# Side-chain swaps in a minibinder against RsfS

The target is ribosomal silencing factor RsfS from Verrucomicrobiota.

Target sequence: MKKPSGLALAKLCREISLDKKALNPVIIDLRNIASMTDYFVIVSAQSEPQLKAIANALEKTLKDDHGVRPIATDGFPASQWIVVDYGDVLVHIFHETKRKMYALEELWGDAPVIA

Starting binder: MPENYTLEEYAELFAERVEEAEELAETGDEEEYREAVNEFKWLFYKFLMKLAKTGDEELYEEFAELVESAREFLIKHRARLRRQ

A model of the two together, with the target as the first chain:
């Protein structure tokens, strides 16, 4: 079995997040404009404990079931924005109020969105 | 890439990156223009994460005009950037 990467990894991250009741997932395709990563996965949580639960589920499931570990993580539950960096995929887990406030998606509004 | 800028240093860098991108939009290579805008996006992303980690809502309000200005800049360039 090959380890998931790229879009397959992005979609898997979305599914794991949805299993933990994440809301409003989007995948942004950065391959034609980004130098640092290929995809964003952006999801919302409604509480800091849920933020933590989503991040933990990503790391555990991808490690245990797929042999995939993050390169780095950034943020923490109290910052209400956690990033799990898999290299070619960055997963952004926002508290829903911070997602609206920062509007990260608009920074890359020139990039395609993948359903 | 070192990411040890203060919030005020990020604000100064944004102004420089906007000016550079606007000049390149009129006189430069299309590749250089797109790279300048992309560097601005990543710089602003790092600024937002640094701001988020402070947990300080009043600090966000202090930089709100900068955030809106960055949005307006990117909206201005969006159609051109979408062309490959």

All structures and binding effects here are predictions, not measurements, and may be mistaken.

## Lys41His/Leu48Tyr/Arg82Gly

What happens when the binder takes Lys41His/Leu48Tyr/Arg82Gly? The result is a large predicted loss, so the starting binder remains the parent sequence, on which each step builds. In its second helix, Lys41 pairs with target Asp110 and Leu48 rests against target Trp81 and Tyr102; in its third, Arg82 hydrogen-bonds to the backbone of target Gly109. The variant cannot be placed reliably, so no single swap can be blamed.

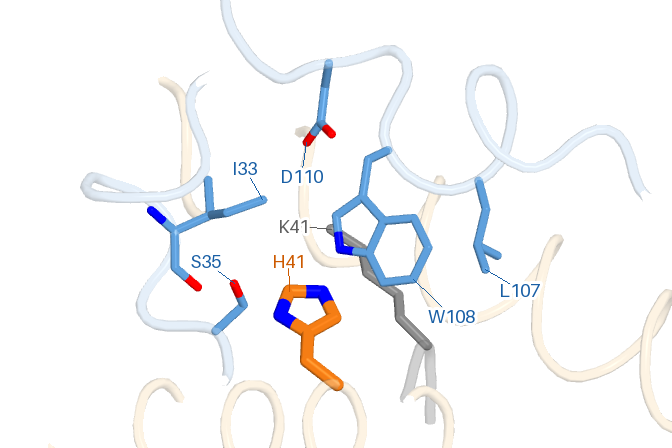
Lys41His near target Leu107, Trp108 and Asp110, with the old side chain gray, the new one orange and target residues blue. Only one of the repeated predictions is pictured each time, with dashes for its possible hydrogen bonds; the text follows the consensus of the predictions, so the two can differ.

## Glu57Arg/Arg82Val/Gln84Phe

How does Glu57Arg/Arg82Val/Gln84Phe fare? It is predicted to diminish binding. Reversing the charge at third-helix position 57 removes a salt bridge to target Lys98. Val82 still touches target Asp110, but its hydrocarbon side chain cannot hydrogen-bond, and the link to Gly109 disappears. Terminal position 84 has no lasting contact either way.

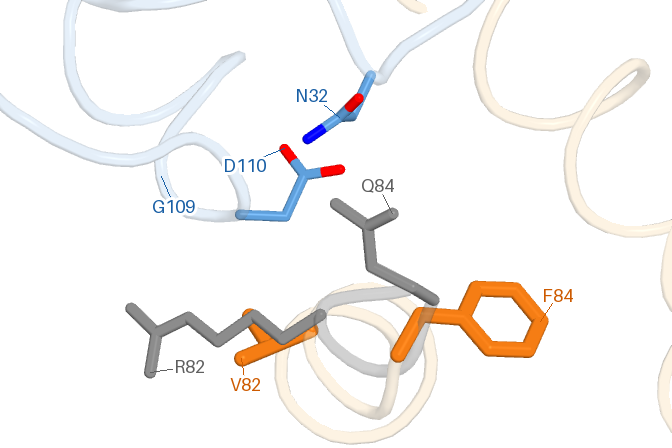
Arg82Val/Gln84Phe near target Asn32, Gly109 and Asp110.

## Met1Asp/Tyr60Arg

Does Met1Asp/Tyr60Arg matter? Predicted binding is essentially unchanged, and the parent sequence stays. Position 1 makes no stable contact. Third-helix Tyr60 lies against target Met101 and Tyr102, bonding to the Met101 backbone. Arginine instead hydrogen-bonds to Tyr102, perhaps offsetting the lost packing and its proximity to the target's positive Lys98.

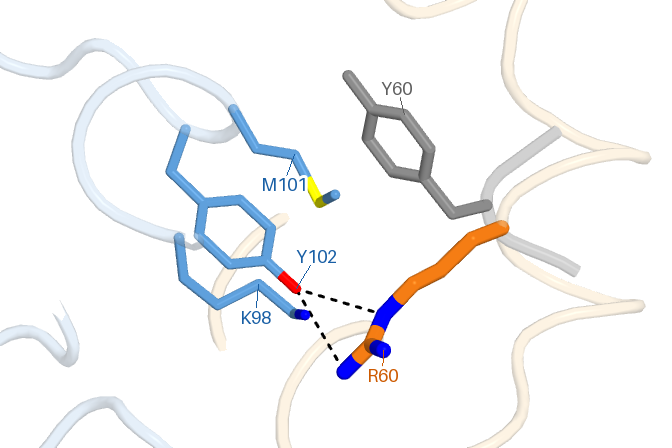
Tyr60Arg beside target Lys98, Met101 and Tyr102.

## Glu57Ala/Leu81Val

What comes of shortening two third-helix side chains with Glu57Ala/Leu81Val? A large predicted loss follows. Alanine cannot pair with target Lys98, and valine only grazes the target's Asp110, which leucine lay against. Binder Arg82 also loses its bond to target Gly109, so both ends of the helix may be loosened.

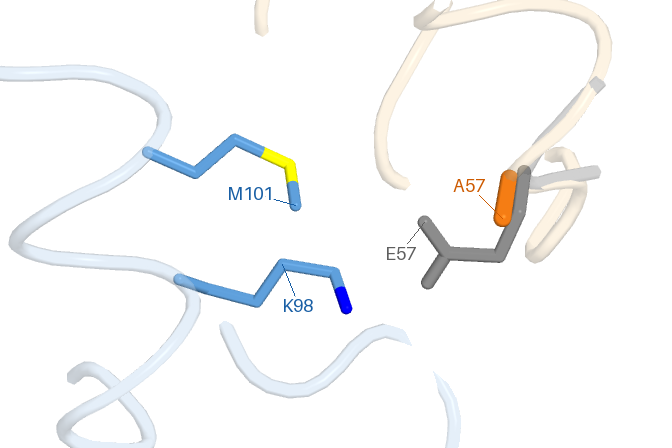
Glu57Ala near target Lys98 and Met101.

## Leu48Ile/Ala52Val

And Leu48Ile/Ala52Val, in the second helix? This pair is predicted to diminish binding sharply. Ile48 keeps leucine's target partners, Trp81 and Tyr102, while position 52 switches from Tyr102 to Trp81. Binder Tyr45 shifts away from target Trp81 and Leu104. Both new side chains branch close to the backbone, which helices tend to disfavor and which may disturb the fit.

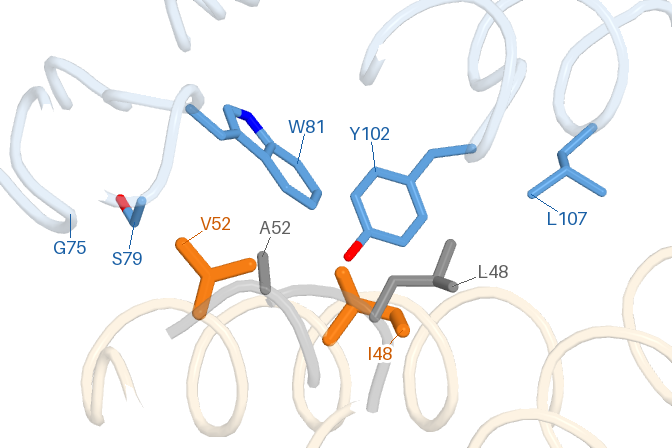
Leu48Ile/Ala52Val beside target Trp81 and Tyr102.

## Tyr45Arg/Leu48Ala

What does the same helix make of Tyr45Arg/Leu48Ala? The step gives a predicted loss. Arg45 retains tyrosine's contacts with target Trp81 and His92 but gives up Leu104 and Trp108. Ala48 reaches the same partners as leucine with less surface. Together they probably cover this hydrophobic patch less well.

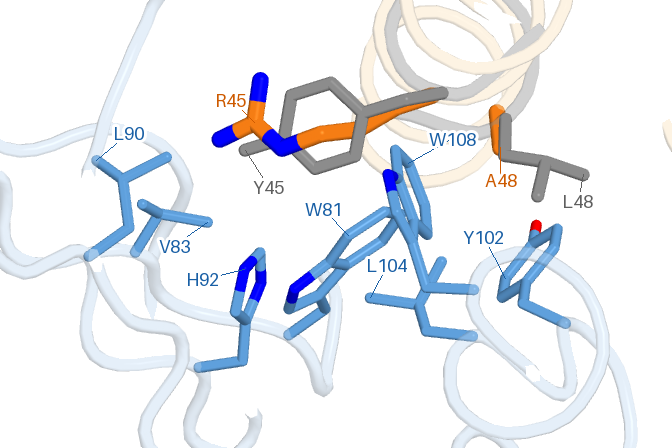
Tyr45Arg/Leu48Ala among target Trp81, His92, Tyr102, Leu104 and Trp108.

## Lys46Phe/Arg71Tyr

Where does Lys46Phe/Arg71Tyr lead? It yields a predicted gain, and both swaps enter the parent sequence. Second-helix position 46, previously without a stable partner, now lays a ring against target Met36. In the third helix, Tyr71 trades arginine's salt bridge to target Glu106 for hydrogen bonds to the backbone of Tyr102 and Ala103, plus packing against Ala103, Glu106 and Leu107. Binder Arg78 takes over the salt bridge. Either ring could account for the gain.

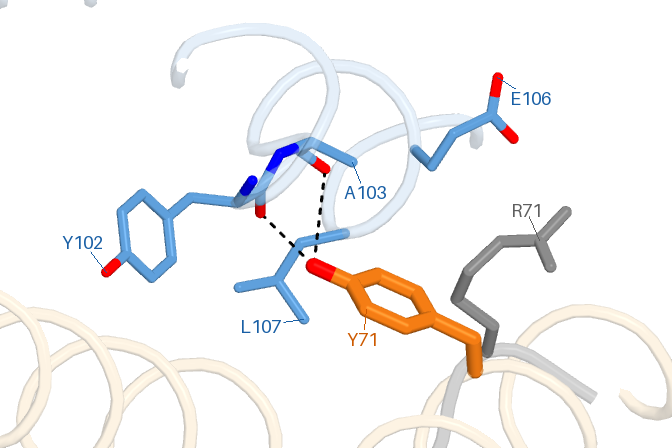
Arg71Tyr beside target Tyr102, Ala103, Glu106 and Leu107.

## Val18Ala/Lys41Gln/Phe44Leu

What follows from Val18Ala/Lys41Gln/Phe44Leu? The predicted loss is large. Neutral Gln41 still touches target Trp108 but loses Leu107 and the salt bridge to Asp110, although binder Arg78 now pairs with that aspartate. One turn along, Leu44 meets target Leu107 with a smaller side chain. First-helix position 18 stays off the interface, so any effect there would be indirect.

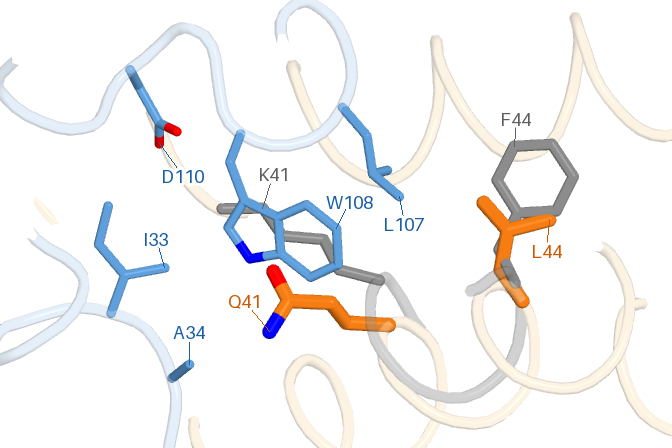
Lys41Gln/Phe44Leu near target Leu107, Trp108 and Asp110.

## Lys41Thr/Leu48Trp/Lys53Arg

How does the second helix take Lys41Thr/Leu48Trp/Lys53Arg? Binding is predicted to diminish greatly. Thr41 preserves lysine's packing but not its salt bridge to target Asp110. Bulky Trp48 hydrogen-bonds to the backbone of target Tyr102 yet leaves Trp81, as does binder Tyr45. Arg53 keeps the charge pair with target Asp74, making the other two swaps likelier causes.

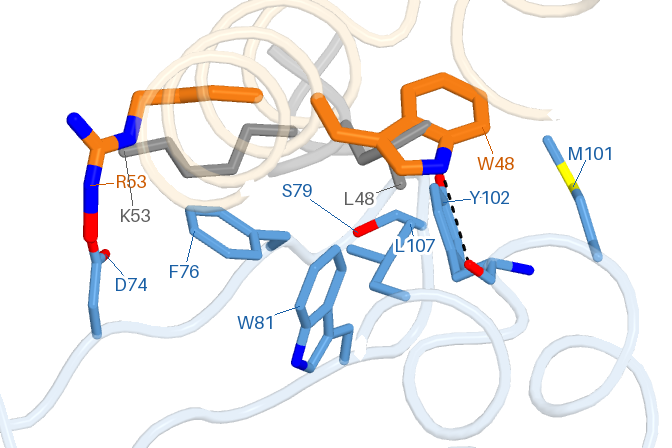
Leu48Trp/Lys53Arg near target Asp74, Phe76, Trp81 and Tyr102.

## Lys41Phe/Lys53Asn

What if two lysines are replaced, in Lys41Phe/Lys53Asn? This brings a large predicted loss. The salt bridges to target Asp110 and Asp74 both go. Phe41 still lies against target Leu107 and Trp108, and Asn53 hydrogen-bonds to the backbone of Gln80 and Trp81. Binder Trp42 and Tyr45, however, lose target Trp108, so packing may suffer along with charge pairing.

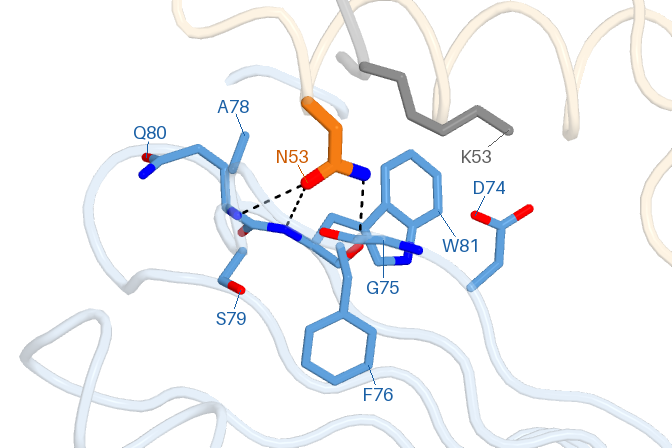
Lys53Asn near target Asp74, Gly75, Gln80 and Trp81.

## Lys41Tyr/Phe44Met

What about Lys41Tyr/Phe44Met? It is predicted to diminish binding substantially. Tyr41 covers target Leu107 and Trp108, and flexible Met44 replaces a ring against Leu107. The salt bridges from position 41 to target Asp110 and from binder Arg78 to target Glu106 vanish, suggesting that packing alone serves this acidic stretch poorly.

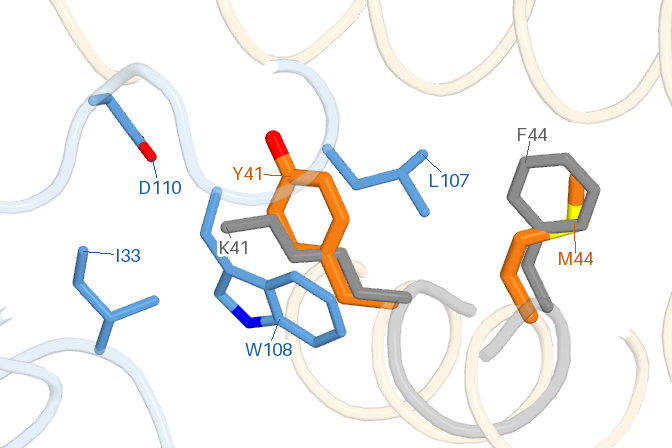
Lys41Tyr/Phe44Met beside target Leu107, Trp108 and Asp110.

## Lys41Arg/Met49Glu

What is the effect of Lys41Arg/Met49Glu? The outcome is a predicted loss. Arg41 keeps the Asp110 salt bridge and adds a hydrogen bond to the backbone of target Leu107. Second-helix Met49 lies against target Asp74 and Trp81; glutamate there puts a negative charge beside the aspartate. That repulsion is the more plausible cause.

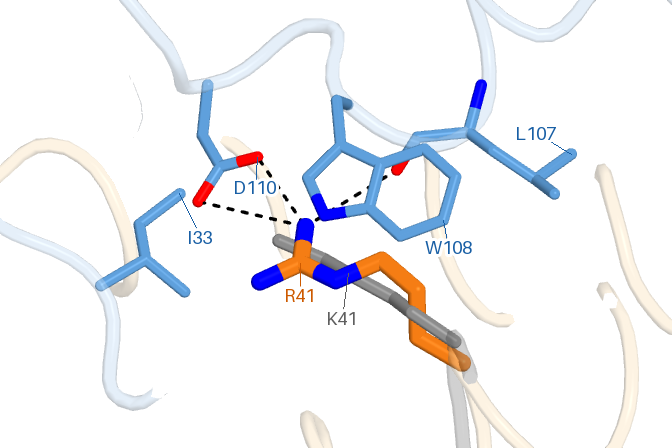
Lys41Arg beside target Leu107, Trp108 and Asp110.

## Asn38Phe/Ala52Ile/Tyr60Met

How does Asn38Phe/Ala52Ile/Tyr60Met turn out? It produces a large predicted loss, with no trustworthy binding arrangement. In the parent sequence, second-helix Asn38 touches target Ile33, Ala52 touches Tyr102, and Tyr60 covers Met101 and Tyr102. Extra bulk at 38 or 52 might crowd the interface, but the contacts cannot settle this.

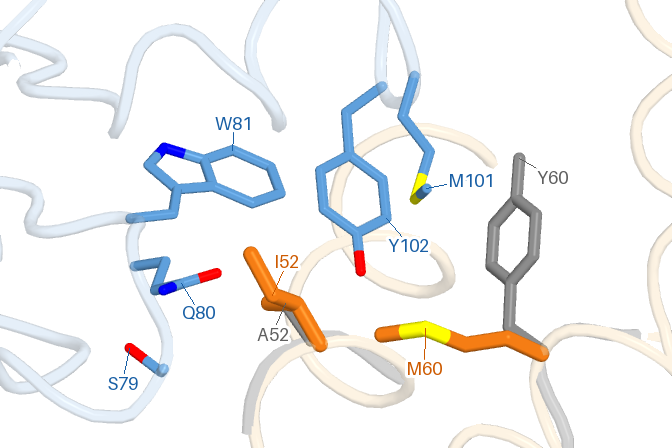
Ala52Ile/Tyr60Met, overlaid on the parent sequence's pose, near target Trp81, Met101 and Tyr102.

## Lys53Phe/Leu81Thr

What does Lys53Phe/Leu81Thr do? Binding is predicted to diminish markedly. Phe53 spreads over target Asp74, Gly75, Trp81 and Val83 but cannot form lysine's salt bridge, and binder Tyr45 loses target Trp81. Thr81 in the binder scarcely reaches target Asp110, echoing the earlier valine. Lost charge pairing and shorter reach could both contribute.

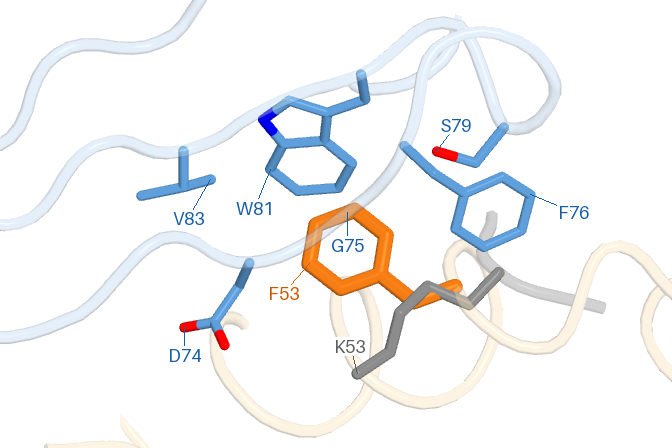
Lys53Phe among target Asp74, Gly75, Trp81 and Val83.

## Lys41Arg/Met49Phe/Tyr71Arg

Does Lys41Arg/Met49Phe/Tyr71Arg shift the balance? The prediction is about level, so the parent sequence stands. Arg41 again engages target Leu107 and Asp110, while Phe49 extends methionine's contacts to Gly75 and Val83. Arg71 bonds to the backbone of target Met101 and Tyr102 but lacks tyrosine's packing, and binder Arg78 lets go of target Glu106. These changes may cancel.

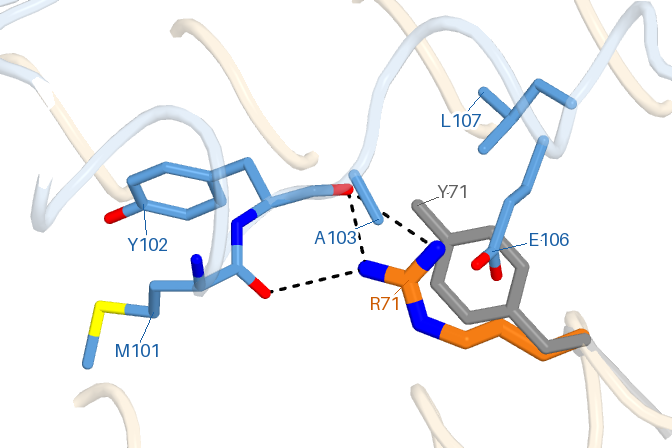
Tyr71Arg near target Met101, Tyr102, Glu106 and Leu107.

## Phe46Ala/Met49Ile/Tyr60Lys

What results from Phe46Ala/Met49Ile/Tyr60Lys? The step shows a large predicted loss. Ala46 no longer reaches target Met36, Ile49 keeps Trp81 but drops Asp74, and Lys60 merely brushes Tyr102, leaving Met101. Thinner packing across these sites probably adds up.

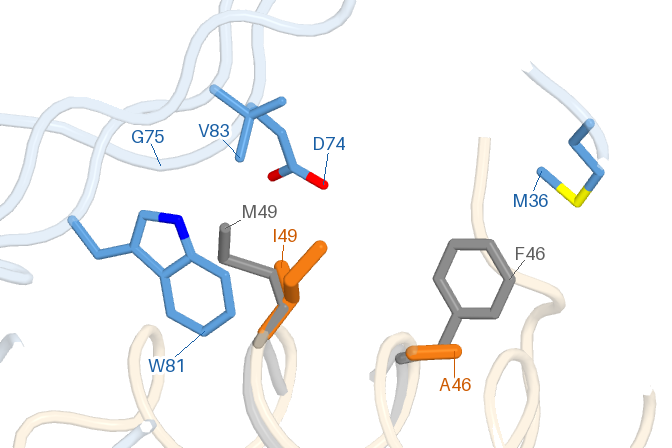
Phe46Ala/Met49Ile near target Met36, Asp74 and Trp81.

## Trp42Val/Arg82His

How does the binder respond to Trp42Val/Arg82His? The pair is predicted to diminish binding. Second-helix Trp42 spans target Met36, Thr37, Phe40 and Trp108, whereas valine reaches only Met36. His82 preserves arginine's contacts with target Gly109 and Asp110, which points to the missing tryptophan ring as the likelier cause.

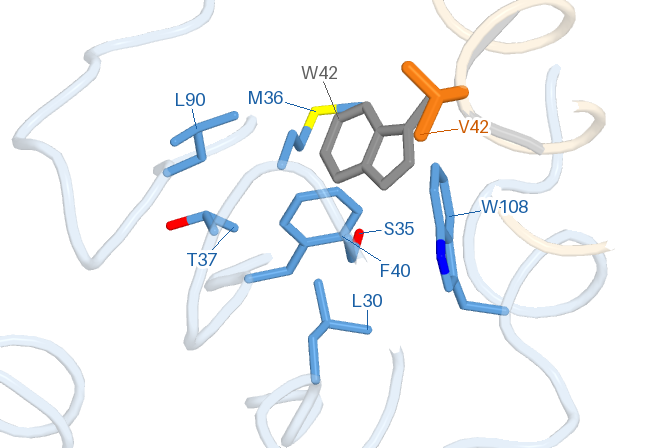
Trp42Val near target Met36, Thr37, Phe40 and Trp108.

## Lys41Arg/Ala52Gly

And Lys41Arg/Ala52Gly? Here there is a predicted loss. Arg41 holds target Leu107 and Asp110 as it did earlier. Gly52, lacking alanine's methyl group, makes only glancing contact with target Ser79, Trp81 and Tyr102. Glycine also tends to destabilize helices, so it is the more probable source.

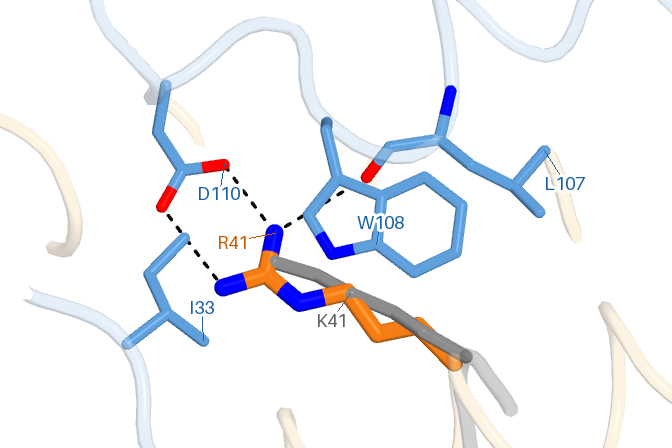
Lys41Arg beside target Ile33, Leu107, Trp108 and Asp110.

## Lys41Arg/Tyr45Leu/Leu66Asp

What do we get from Lys41Arg/Tyr45Leu/Leu66Asp? It is predicted to boost binding, and all three swaps are kept. Arg41 combines the salt bridge to target Asp110 with a bond to the Leu107 backbone. Leu45 gives up target His92 but retains Trp81, Leu104 and Trp108, a patch suited to a nonpolar side chain. Third-helix position 66 has no stable target contact before or after. The gain comes despite binder Glu57 losing target Lys98 and binder Tyr60 losing Met101 and Tyr102, and no swap can be credited alone.

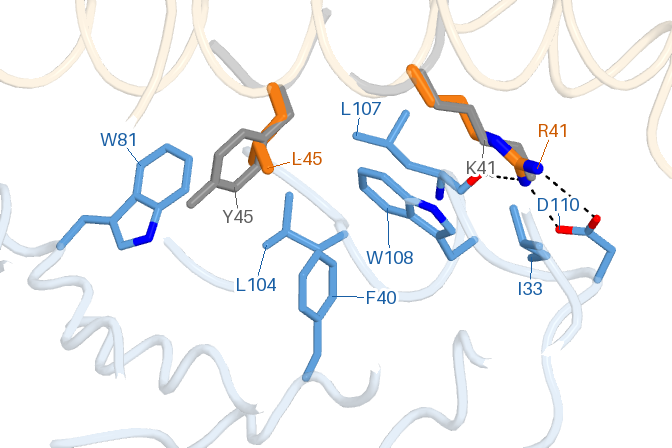
Lys41Arg/Tyr45Leu among target Trp81, Leu104, Leu107, Trp108 and Asp110.

## What RsfS asks of a binder

The best design overall carries Lys41Arg/Tyr45Leu/Lys46Phe/Leu66Asp/Arg71Tyr. It is predicted to bind better than the starting binder, with a confidently modelled interface.

Final binder: MPENYTLEEYAELFAERVEEAEELAETGDEEEYREAVNEFRWLFLFFLMKLAKTGDEELYEEFAEDVESAYEFLIKHRARLRRQ

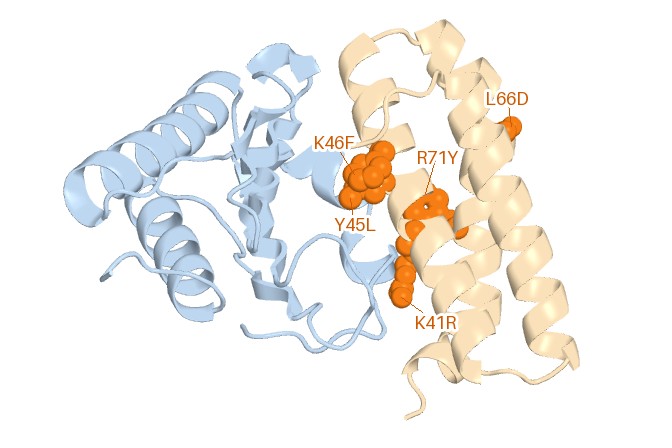
The final complex, with the target pale blue, the binder pale orange and side chains that differ from the start as orange spheres.

Because swaps always come in groups, preferences at single positions are inferences. The predictions favor a hydrophobic face on the binder's second helix: large rings at 42 and 46 by target Met36, Phe44 against Leu107, leucines at 45 and 48 around Trp81, methionine or perhaps phenylalanine at 49, and a small alanine at 52. Positive charges flank this face, with arginine or lysine at 41 for target Asp110 and lysine at 53 for Asp74.

On the third helix, they favor Tyr71 bonding to the target's Tyr102 backbone, Arg78 pairing with Glu106, Leu81 reaching Asp110, and a hydrogen-bond donor at 82 for Gly109. The contacts of binder Glu57 and Tyr60 appear dispensable in the final design, although most variants that replace those residues show predicted losses.

The predictions argue against neutral residues at binder positions 41 and 53, an acid at 49, a smaller side chain at 42 or 81, and replacing Leu48 or Ala52 with any of the larger, smaller or differently branched residues tried.